# Nanobody substitutions against a polyketide cyclase

The target was a polyketide cyclase from an Acidobacteriota bacterium.

Target sequence: MSVDIDAPTERVWGVMRDVERWHEWTASITSVTRVDHGPLAIGSRARVRQPKLLPAEFIVTELEENTGFTWVTLSPGVTATARHSVEPIPGGTRATLSVQFDGLAAPIVAWMTRNLNDRYLALEAAGLKKRSEALSGAS

Starting nanobody, numbered sequentially rather than by an antibody scheme: QVQLQESGGGLVQPGGSLRLSCAASGDTSNILVRGWYRQSPGKQRELVATISRSGSTSHVYSVKGRFTISRENAKNAWYLQMNSLKPEDTGVYYCHAISFGRPESWGQGTQVTVSS

In silico complex, binder last:
């Protein structure tokens, strides 16, 4: 899922990487609680709570400043990979958000939760756009 | 289940190089993310570098330009080339794997010491 945002890439990235504040701009997130301190980096771990989903612990496996990050669940049976990226475009930033399920239970989990995951990605994309555009002062 | 074994650690002078190797065995077809952690004296274990299934790599800022992760799928192995080593790189280095729907896997660790 992609969204075009009328804000500089560095601003959108700043909103995206500040994961403990996601609950402020998307209803898809109840809370994100980091177990580490300092800037988000590879190896950062966080407990994520979402409505109608079990809490999950994620670990950041990829991160490049002003480009994006990937984090992965540490759970038996199924692995969720959530990718978050930003890229400059004329007049703003394109953010791309995705989730992929892998593992023996992944087809069942993906099918059972497909509507919820699609809604949550849409809420996240829309919230990121609104938050980033408000902070940039664009008019 | 995946078993991981590191090799290639040792004592090296500042500015020197080492190449760490991780050999994976067991159910290696399901590895999603391959990585290297290190634990420096008095610090928590930290993720140093990753390589994804597609070959995309990521490195912690403190080692960018000096360390390079790579893999050799035919041997179920991945490597950490460490150049321009500094005393702060001293620690125990662990290979690490995330497999689909399974707990993460760890090697036993290999000591890297950077000292004159």
């Amino acid at each position: 899922m992609s969204v075009d945002i009328d804000a500089p890439t560095e601003r959108v990235w700043g909103v995206m990487r500040d994961v403990e504040r996601w609950h402020e701009w998307t209803a898809s997130i109840t809370s994100v609680t980091r177990v580490d301190h300092g800037p988000l980096a590879i190896g950062s771990r966080a407990r994520v709570r979402q409505p109608k989903l079990l809490p999950a612990e994620f670990i950041v496996t990829e991160l490049e400043e002003n480009t994006g990050f990937t984090w992965v669940t540490l759970s038996p049976g199924v692995t969720a990979t959530a990718r978050h990226s930003v890229e400059p475009i004329p007049g703003g930033t394109r953010a791309t958000l995705s989730v992929q399920f892998d593992g023996l239970a992944a087809p069942i989990v993906a099918w059972m939760t497909r509507n919820l995951n699609d809604r949550y990605l849409a809420l996240e994309a829309a919230g990121l756009k609104k938050r980033s555009e408000a902070l940039s002062g664009a008019s | 289940q995946v078993q991981l074994q590191e090799s290639g650690g040792g004592l090296v002078q500042p500015g020197g190089s080492l190449r760490l190797s991780c050999a994976a065995s067991g159910d290696t077809s399901n590895i999603l993310v391959r990585g290297w952690y290190r634990q420096s004296p008095g610090k928590q274990r930290e993720l140093v570098a990753t390589i994804s299934r597609s070959g995309s790599t990521s490195h912690v800022y403190s080692v960018k330009g000096r360390f390079t992760i790579s893999r050799e799928n035919a041997k179920n192995a991945w490597y950490l080339q460490m150049n321009s080593l500094k005393p702060e790189d001293t620690g125990v280095y662990y290979c690490h794997a995330i497999s689909f729907g399974r707990p993460e896997s760890w090697g036993q660790g290999t000591q890297v010491t950077v000292s004159s």

All structures and effects on binding described here were predicted by computer, not measured in a laboratory.

## L32Y

With the starting nanobody as the template, L32Y in CDR1 was predicted to be severely damaging. The leucine had only grazed V72, T79 and T81 on the target's strands, yet the tyrosine mutant could not be placed reliably against the target. A rigid ring tipped with a hydroxyl may have been hard to accommodate there, although no dependable structure showed why.

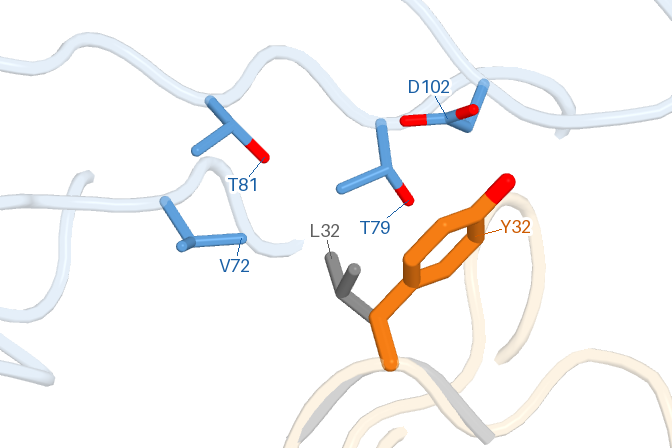
L32Y laid onto the template's pose near target V72, T79, T81 and D102, with the old side chain gray, the new one orange and target residues blue. In every panel, a dashed line is a polar contact in that particular model; the text goes by what most predictions agree on, which may be fewer bonds.

## T50S, S52F and S56N

The CDR2 substitutions T50S, S52F and S56N were together predicted to be highly damaging. T50 had rested against target T61 and hydrogen-bonded to its backbone, S52 had brushed target E62, and S56 had hydrogen-bonded to that glutamate. The mutant had no convincing binding mode. Phenylalanine was the largest change in size, but its effect could not be separated from the others.

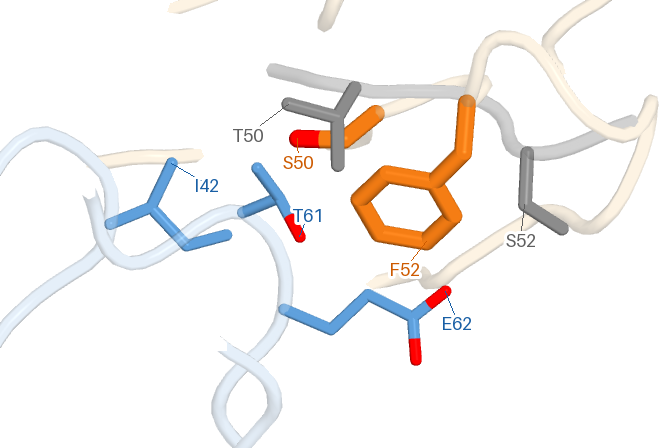
S52F and T50S near target I42, T61 and E62.

## F100L, G101N and E104A

In CDR3, combining F100L, G101N and E104A was predicted to be very damaging. F100 had lain against target D102, the backbone of G101 had hydrogen-bonded to target T79, and E104 had formed a salt bridge with target R45. Alanine cannot keep that charge pair, which may have contributed, but the mutant's placement was too uncertain to tell.

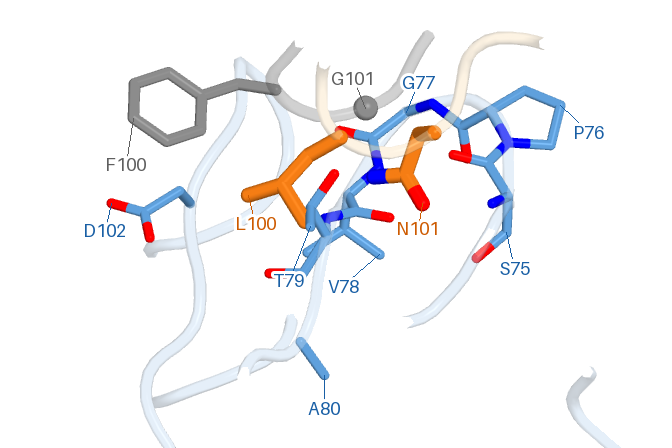
F100L and G101N laid onto the template's pose, near target V78, T79 and D102.

## S54T, I98L and F100R

S54T in CDR2, with I98L and F100R in CDR3, was predicted to be advantageous, and this mutant became the template. Position 54 made no lasting contact before or after, and L98 touched target I59 and L74 just as isoleucine had. R100 kept the contact with target D102, added a salt bridge to it and reached target T79.

Elsewhere, binder L32 settled against target T61 and V72, binder H96 gained a hydrogen bond to target R45, and binder S56 lost its bond to target E62. Pairing a positive side chain with an aspartate was a plausible source of the gain, though this mutant alone could not establish it.

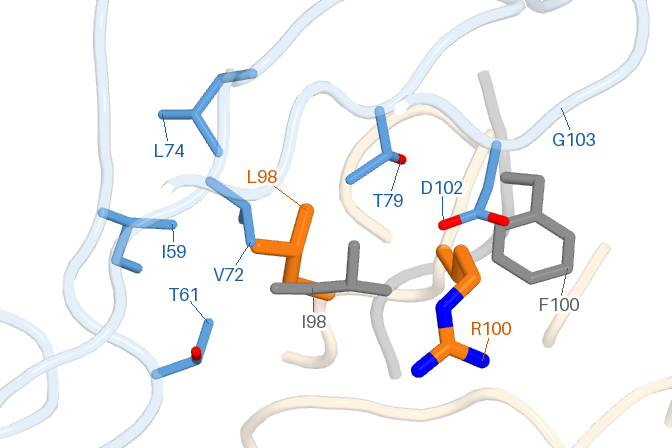
I98L and F100R with target I59, L74, T79 and D102.

## S58N

On its own, S58N in CDR2 was predicted to be advantageous, and it was carried forward. In the template, serine had scarcely reached the target loop residues A41 and I42. Asparagine lay against both and hydrogen-bonded to the backbone of I42. Its longer side chain apparently spanned the gap and gave the backbone a polar partner.

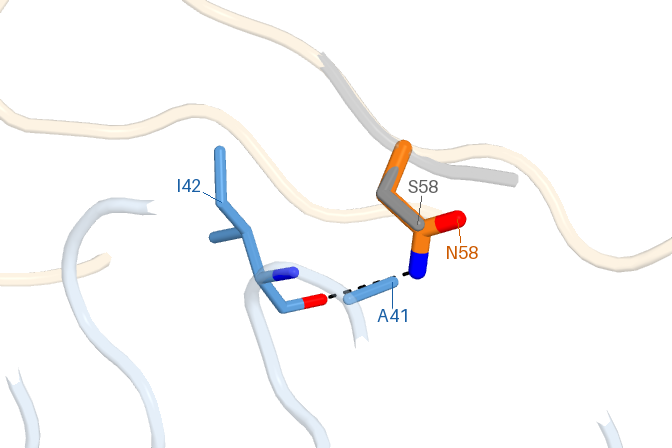
S58N beside target A41 and I42.

## T50Q, T57S and G101S

A strongly damaging effect was predicted for T50Q and T57S in CDR2 combined with G101S in CDR3. By this stage T50 sat against target I42 and hydrogen-bonded to its backbone. T57 had no stable contact, while G101 retained its backbone bond to target T79. No trustworthy complex emerged for the mutant, so the responsible substitution remained unknown.

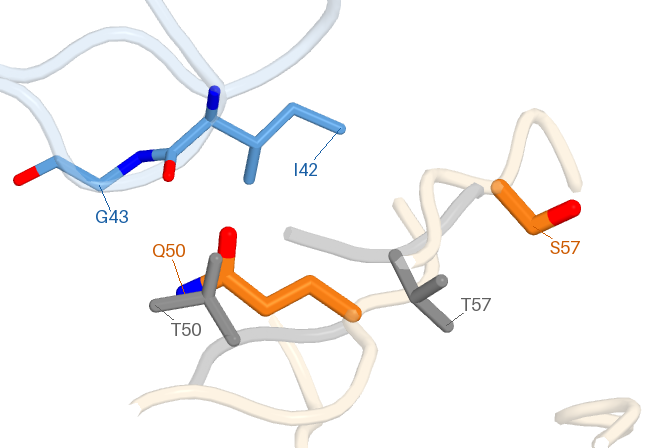
T50Q and T57S near target I42 and G43.

## R100F

R100F, which restored the original CDR3 residue, was predicted to be severely damaging. Phenylalanine still touched target D102 but could not form arginine's salt bridge. This single substitution isolated the value of R100 in the template, and suggested that complementing the aspartate's charge mattered more than simply covering it.

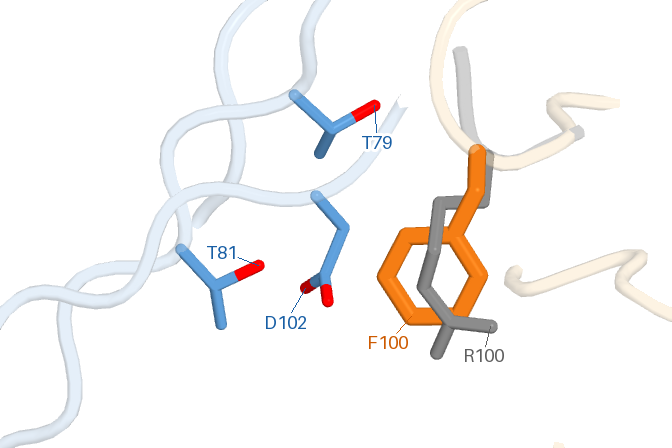
R100F with target T79, T81 and D102.

## T50N, N58Y and G101S

T50N, N58Y and G101S were jointly predicted to be tolerated, with little net change, and the template was kept. N50 reproduced threonine's contact and backbone hydrogen bond with target I42. Y58 touched target A41 but lost I42, and S101 lost the bond to target T79. Binder Y37 and H96 also stopped hydrogen-bonding to target R45, and binder L47 left target G43.

The contacts did not explain why these losses cost so little. The result did show that serine at 101 was not always harmful.

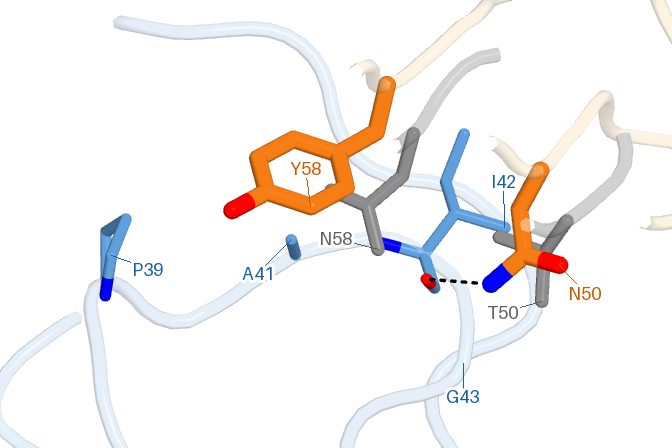
N58Y and T50N near target P39, A41, I42 and G43.

## L32F, T54R and R100E

The mutant carrying L32F, T54R and R100E, one substitution in each CDR, was predicted to be damaging. F32 kept leucine's contacts with target T61 and V72 and added T79. R54 gained contact with target E62, including a hydrogen bond from its own backbone. E100, however, replaced the salt bridge with a negative charge beside target D102. Repulsion probably outweighed the added contacts, though it was not tested alone.

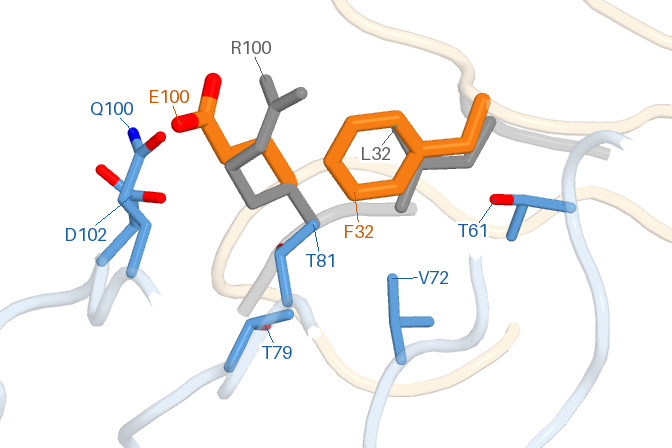
R100E and L32F with target T61, V72, T79 and D102.

## S52E, T54Y and S56L

Introducing S52E, T54Y and S56L into CDR2 was predicted to be highly damaging. S52 had rested against target I42, S56 had just skimmed it, and T54 had no persistent partner. The mutant failed to dock convincingly. All three side chains grew, and E52 brought an acid into the neighborhood of target E62, so either crowding or repulsion could have been involved.

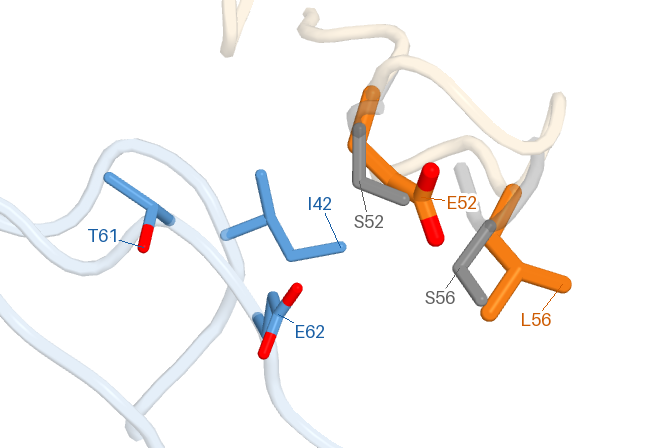
S52E and S56L near target I42, T61 and E62.

## S52W

S52W alone was also predicted to be very damaging. Serine had fitted against target I42, whereas the tryptophan mutant had no reliable bound arrangement. Together with the mutants containing F52 and E52, this suggested that position 52 had little room for a large side chain.

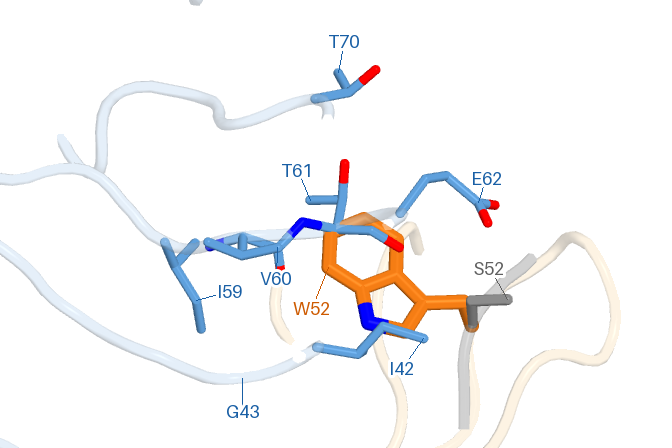
S52W laid onto the template's pose, near target I42, G43, I59, T61 and E62.

## L98W

In CDR3, L98W was predicted to be tolerated, with essentially no change, so leucine stayed. Tryptophan covered the same hydrophobic target residues, I59, V72 and L74. Binder V33 gained contact with target I59, while binder L47 lost target G43. This patch seemed to accept nonpolar side chains of quite different sizes without rewarding extra bulk.

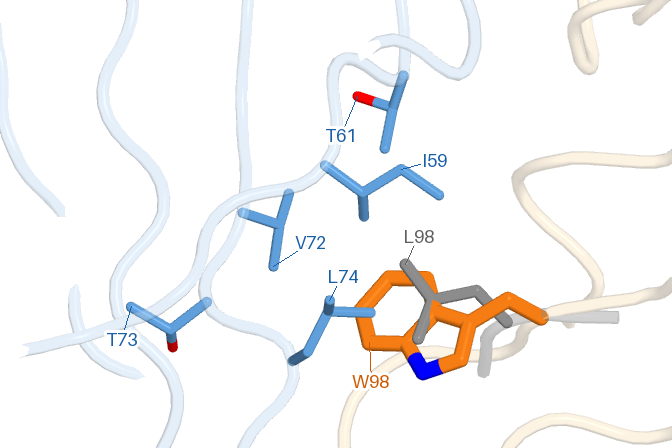
L98W against target I59, V72 and L74.

## T50M

The prediction for T50M in CDR2 was advantageous, making this mutant the new template. Methionine gave up threonine's hydrogen bond to the backbone of target I42, but extended across I42, G43 and I59. Binder S52 lost contact with target I42, L98 with target I59, and H96 its bond to target R45. A flexible, nonpolar side chain apparently suited this hydrophobic surface well enough to outweigh those losses.

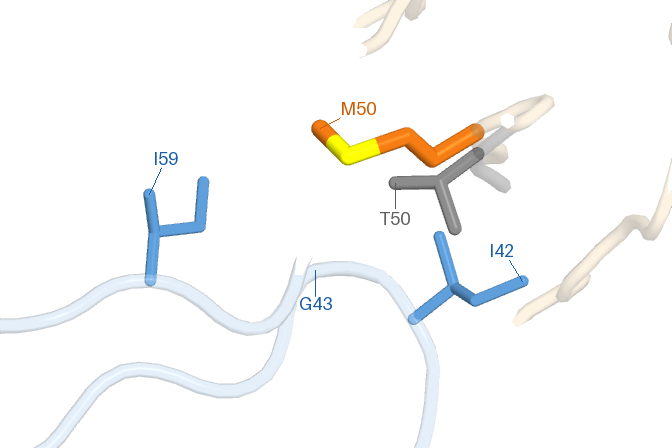
T50M with target I42, G43 and I59.

## S99I

S99I in CDR3 was predicted to be damaging. Serine and isoleucine both made only glancing contact with target T79, so the contacts offered no explanation. The branched side chain may have altered the loop's preferred shape.

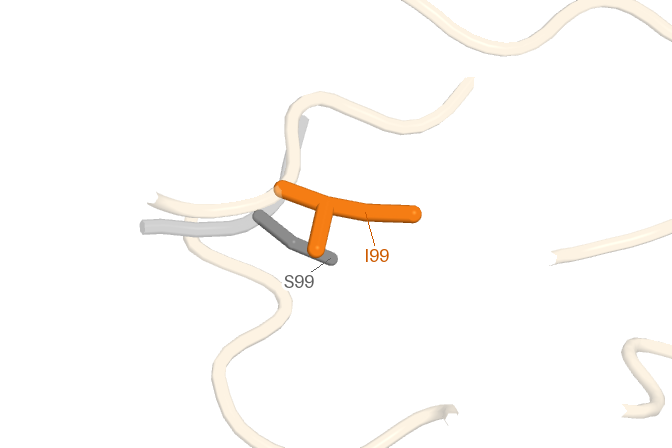
S99I, with no target residue close enough to be drawn.

## S52G, R53Q and T54E

Together, S52G, R53Q and T54E in CDR2 were predicted to be tolerated, ranking about level with the template, which was retained. The original residues had converged on target E62: S52 hydrogen-bonded to it, R53 did so through its backbone, and T54 through both backbone and side chain. In the mutant, G52 only brushed target I42 and T61, and Q53 and E54 had no stable contacts. The bonds to E62 therefore appeared dispensable, and glycine's acceptance fitted a preference for small residues at 52.

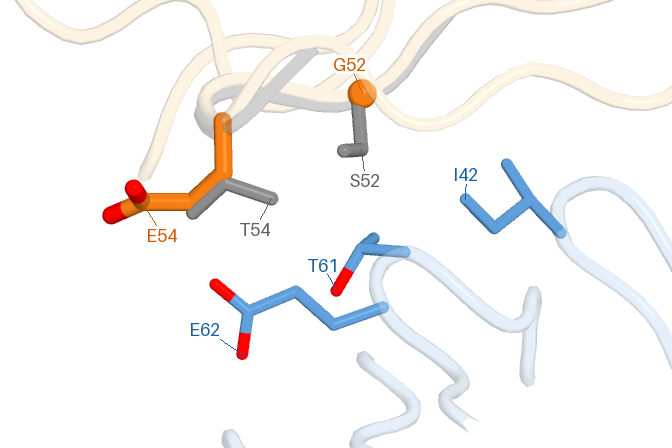
S52G and T54E near target I42, T61 and E62.

## N58F

A severely damaging effect was predicted for N58F. Phenylalanine kept contact with target A41 but lost both the contact with I42 and the hydrogen bond to its backbone. Binder T54 also lost its backbone bond and close fit to target E62. Asparagine's amide seemed valuable in this template. Tyrosine had lost the same I42 interactions in a tolerated mutant, however, so the cost may have depended on tyrosine's hydroxyl or on other residues, such as that at 50.

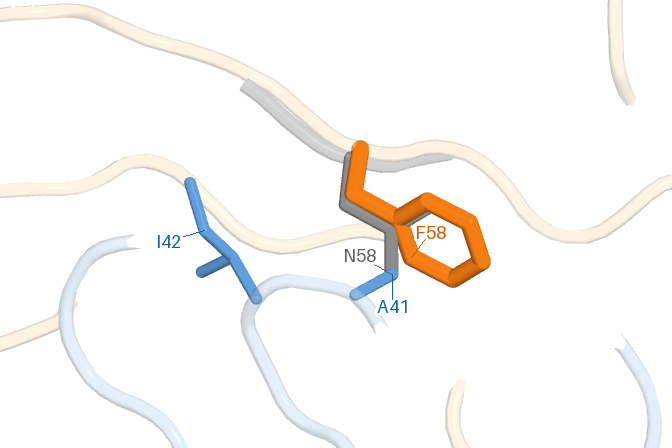
N58F beside target A41 and I42.

## M50N

M50N was predicted to be strongly damaging. Asparagine touched target I42 and hydrogen-bonded to its backbone, as threonine once had, but did not reach G43 or I59. Binder N58 also lost its close fit against I42. N50 had been tolerated earlier, in combination, when the comparison was with threonine. Against methionine, the hydrogen bond seemed a poor exchange for broader nonpolar coverage.

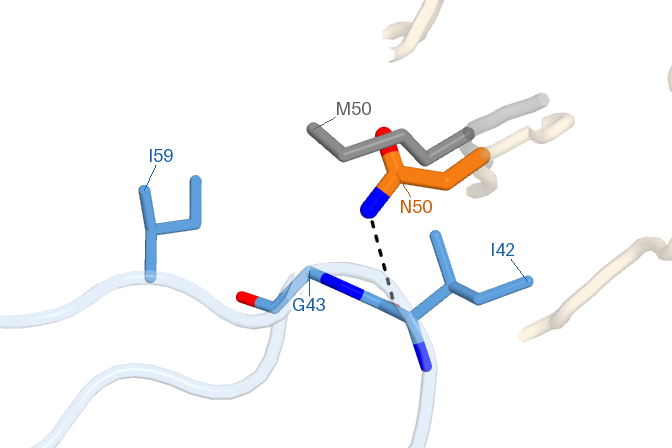
M50N with target I42, G43 and I59.

## L98A, S99K and G101L

The CDR3 combination L98A, S99K and G101L was predicted to be damaging. A98 lost leucine's contacts with target V72 and L74, and K99 lost serine's faint touch on target T79. L101 preserved the backbone bond to T79 and added contacts with target V78, D102 and G103. Binder T54 again lost its backbone bond and close fit to target E62. Uncovering the hydrophobic patch was a likely cost, but changing S99 could also have contributed.

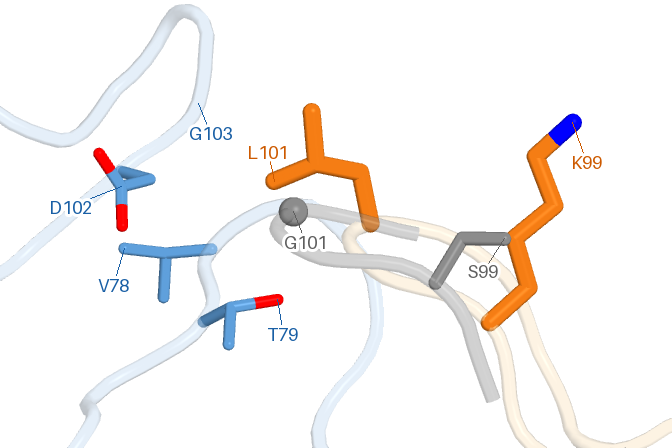
G101L and S99K near target V78, T79, D102 and G103.

## The resulting design

The best design carried T50M, S54T, S58N, I98L and F100R. It was predicted to bind far better than the starting nanobody, with a confidently modelled interface.

Final sequence: QVQLQESGGGLVQPGGSLRLSCAASGDTSNILVRGWYRQSPGKQRELVAMISRTGSTNHVYSVKGRFTISRENAKNAWYLQMNSLKPEDTGVYYCHALSRGRPESWGQGTQVTVSS

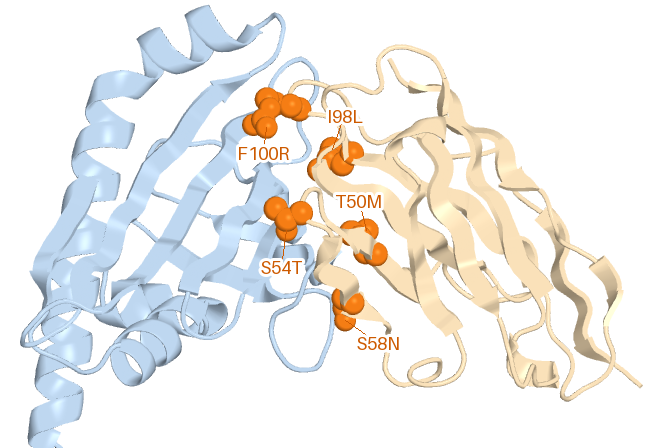
The whole final complex, with the target pale blue, the binder pale orange and side chains that differ from the start as orange spheres.

## What this target wants from a binder

The predictions favored three side chains most clearly, each supported by single substitutions. Methionine at binder position 50 covered target I42, G43 and I59, and outperformed short polar residues. Asparagine at 58 hydrogen-bonded to the backbone of the target's I42 loop. Arginine at 100 paired with target D102 and was preferred despite lying near the positive target R83.

Around these, the models favored a sizeable hydrophobic residue at 98 over target V72 and L74, a small residue at 52, leucine at 32 against target T61 and V72, and serine at 99. Binder Y37 and E104 engaged target R45, and the backbone of G101 bonded to target T79, although none was tested alone. The CDR2 hydrogen bonds to target E62 appeared replaceable.

The predictions argued against bulk at 52, tyrosine at 32, isoleucine at 99 and phenylalanine at 58 or 100. Less directly, they also disfavored an acid at 100 and alanine at 98.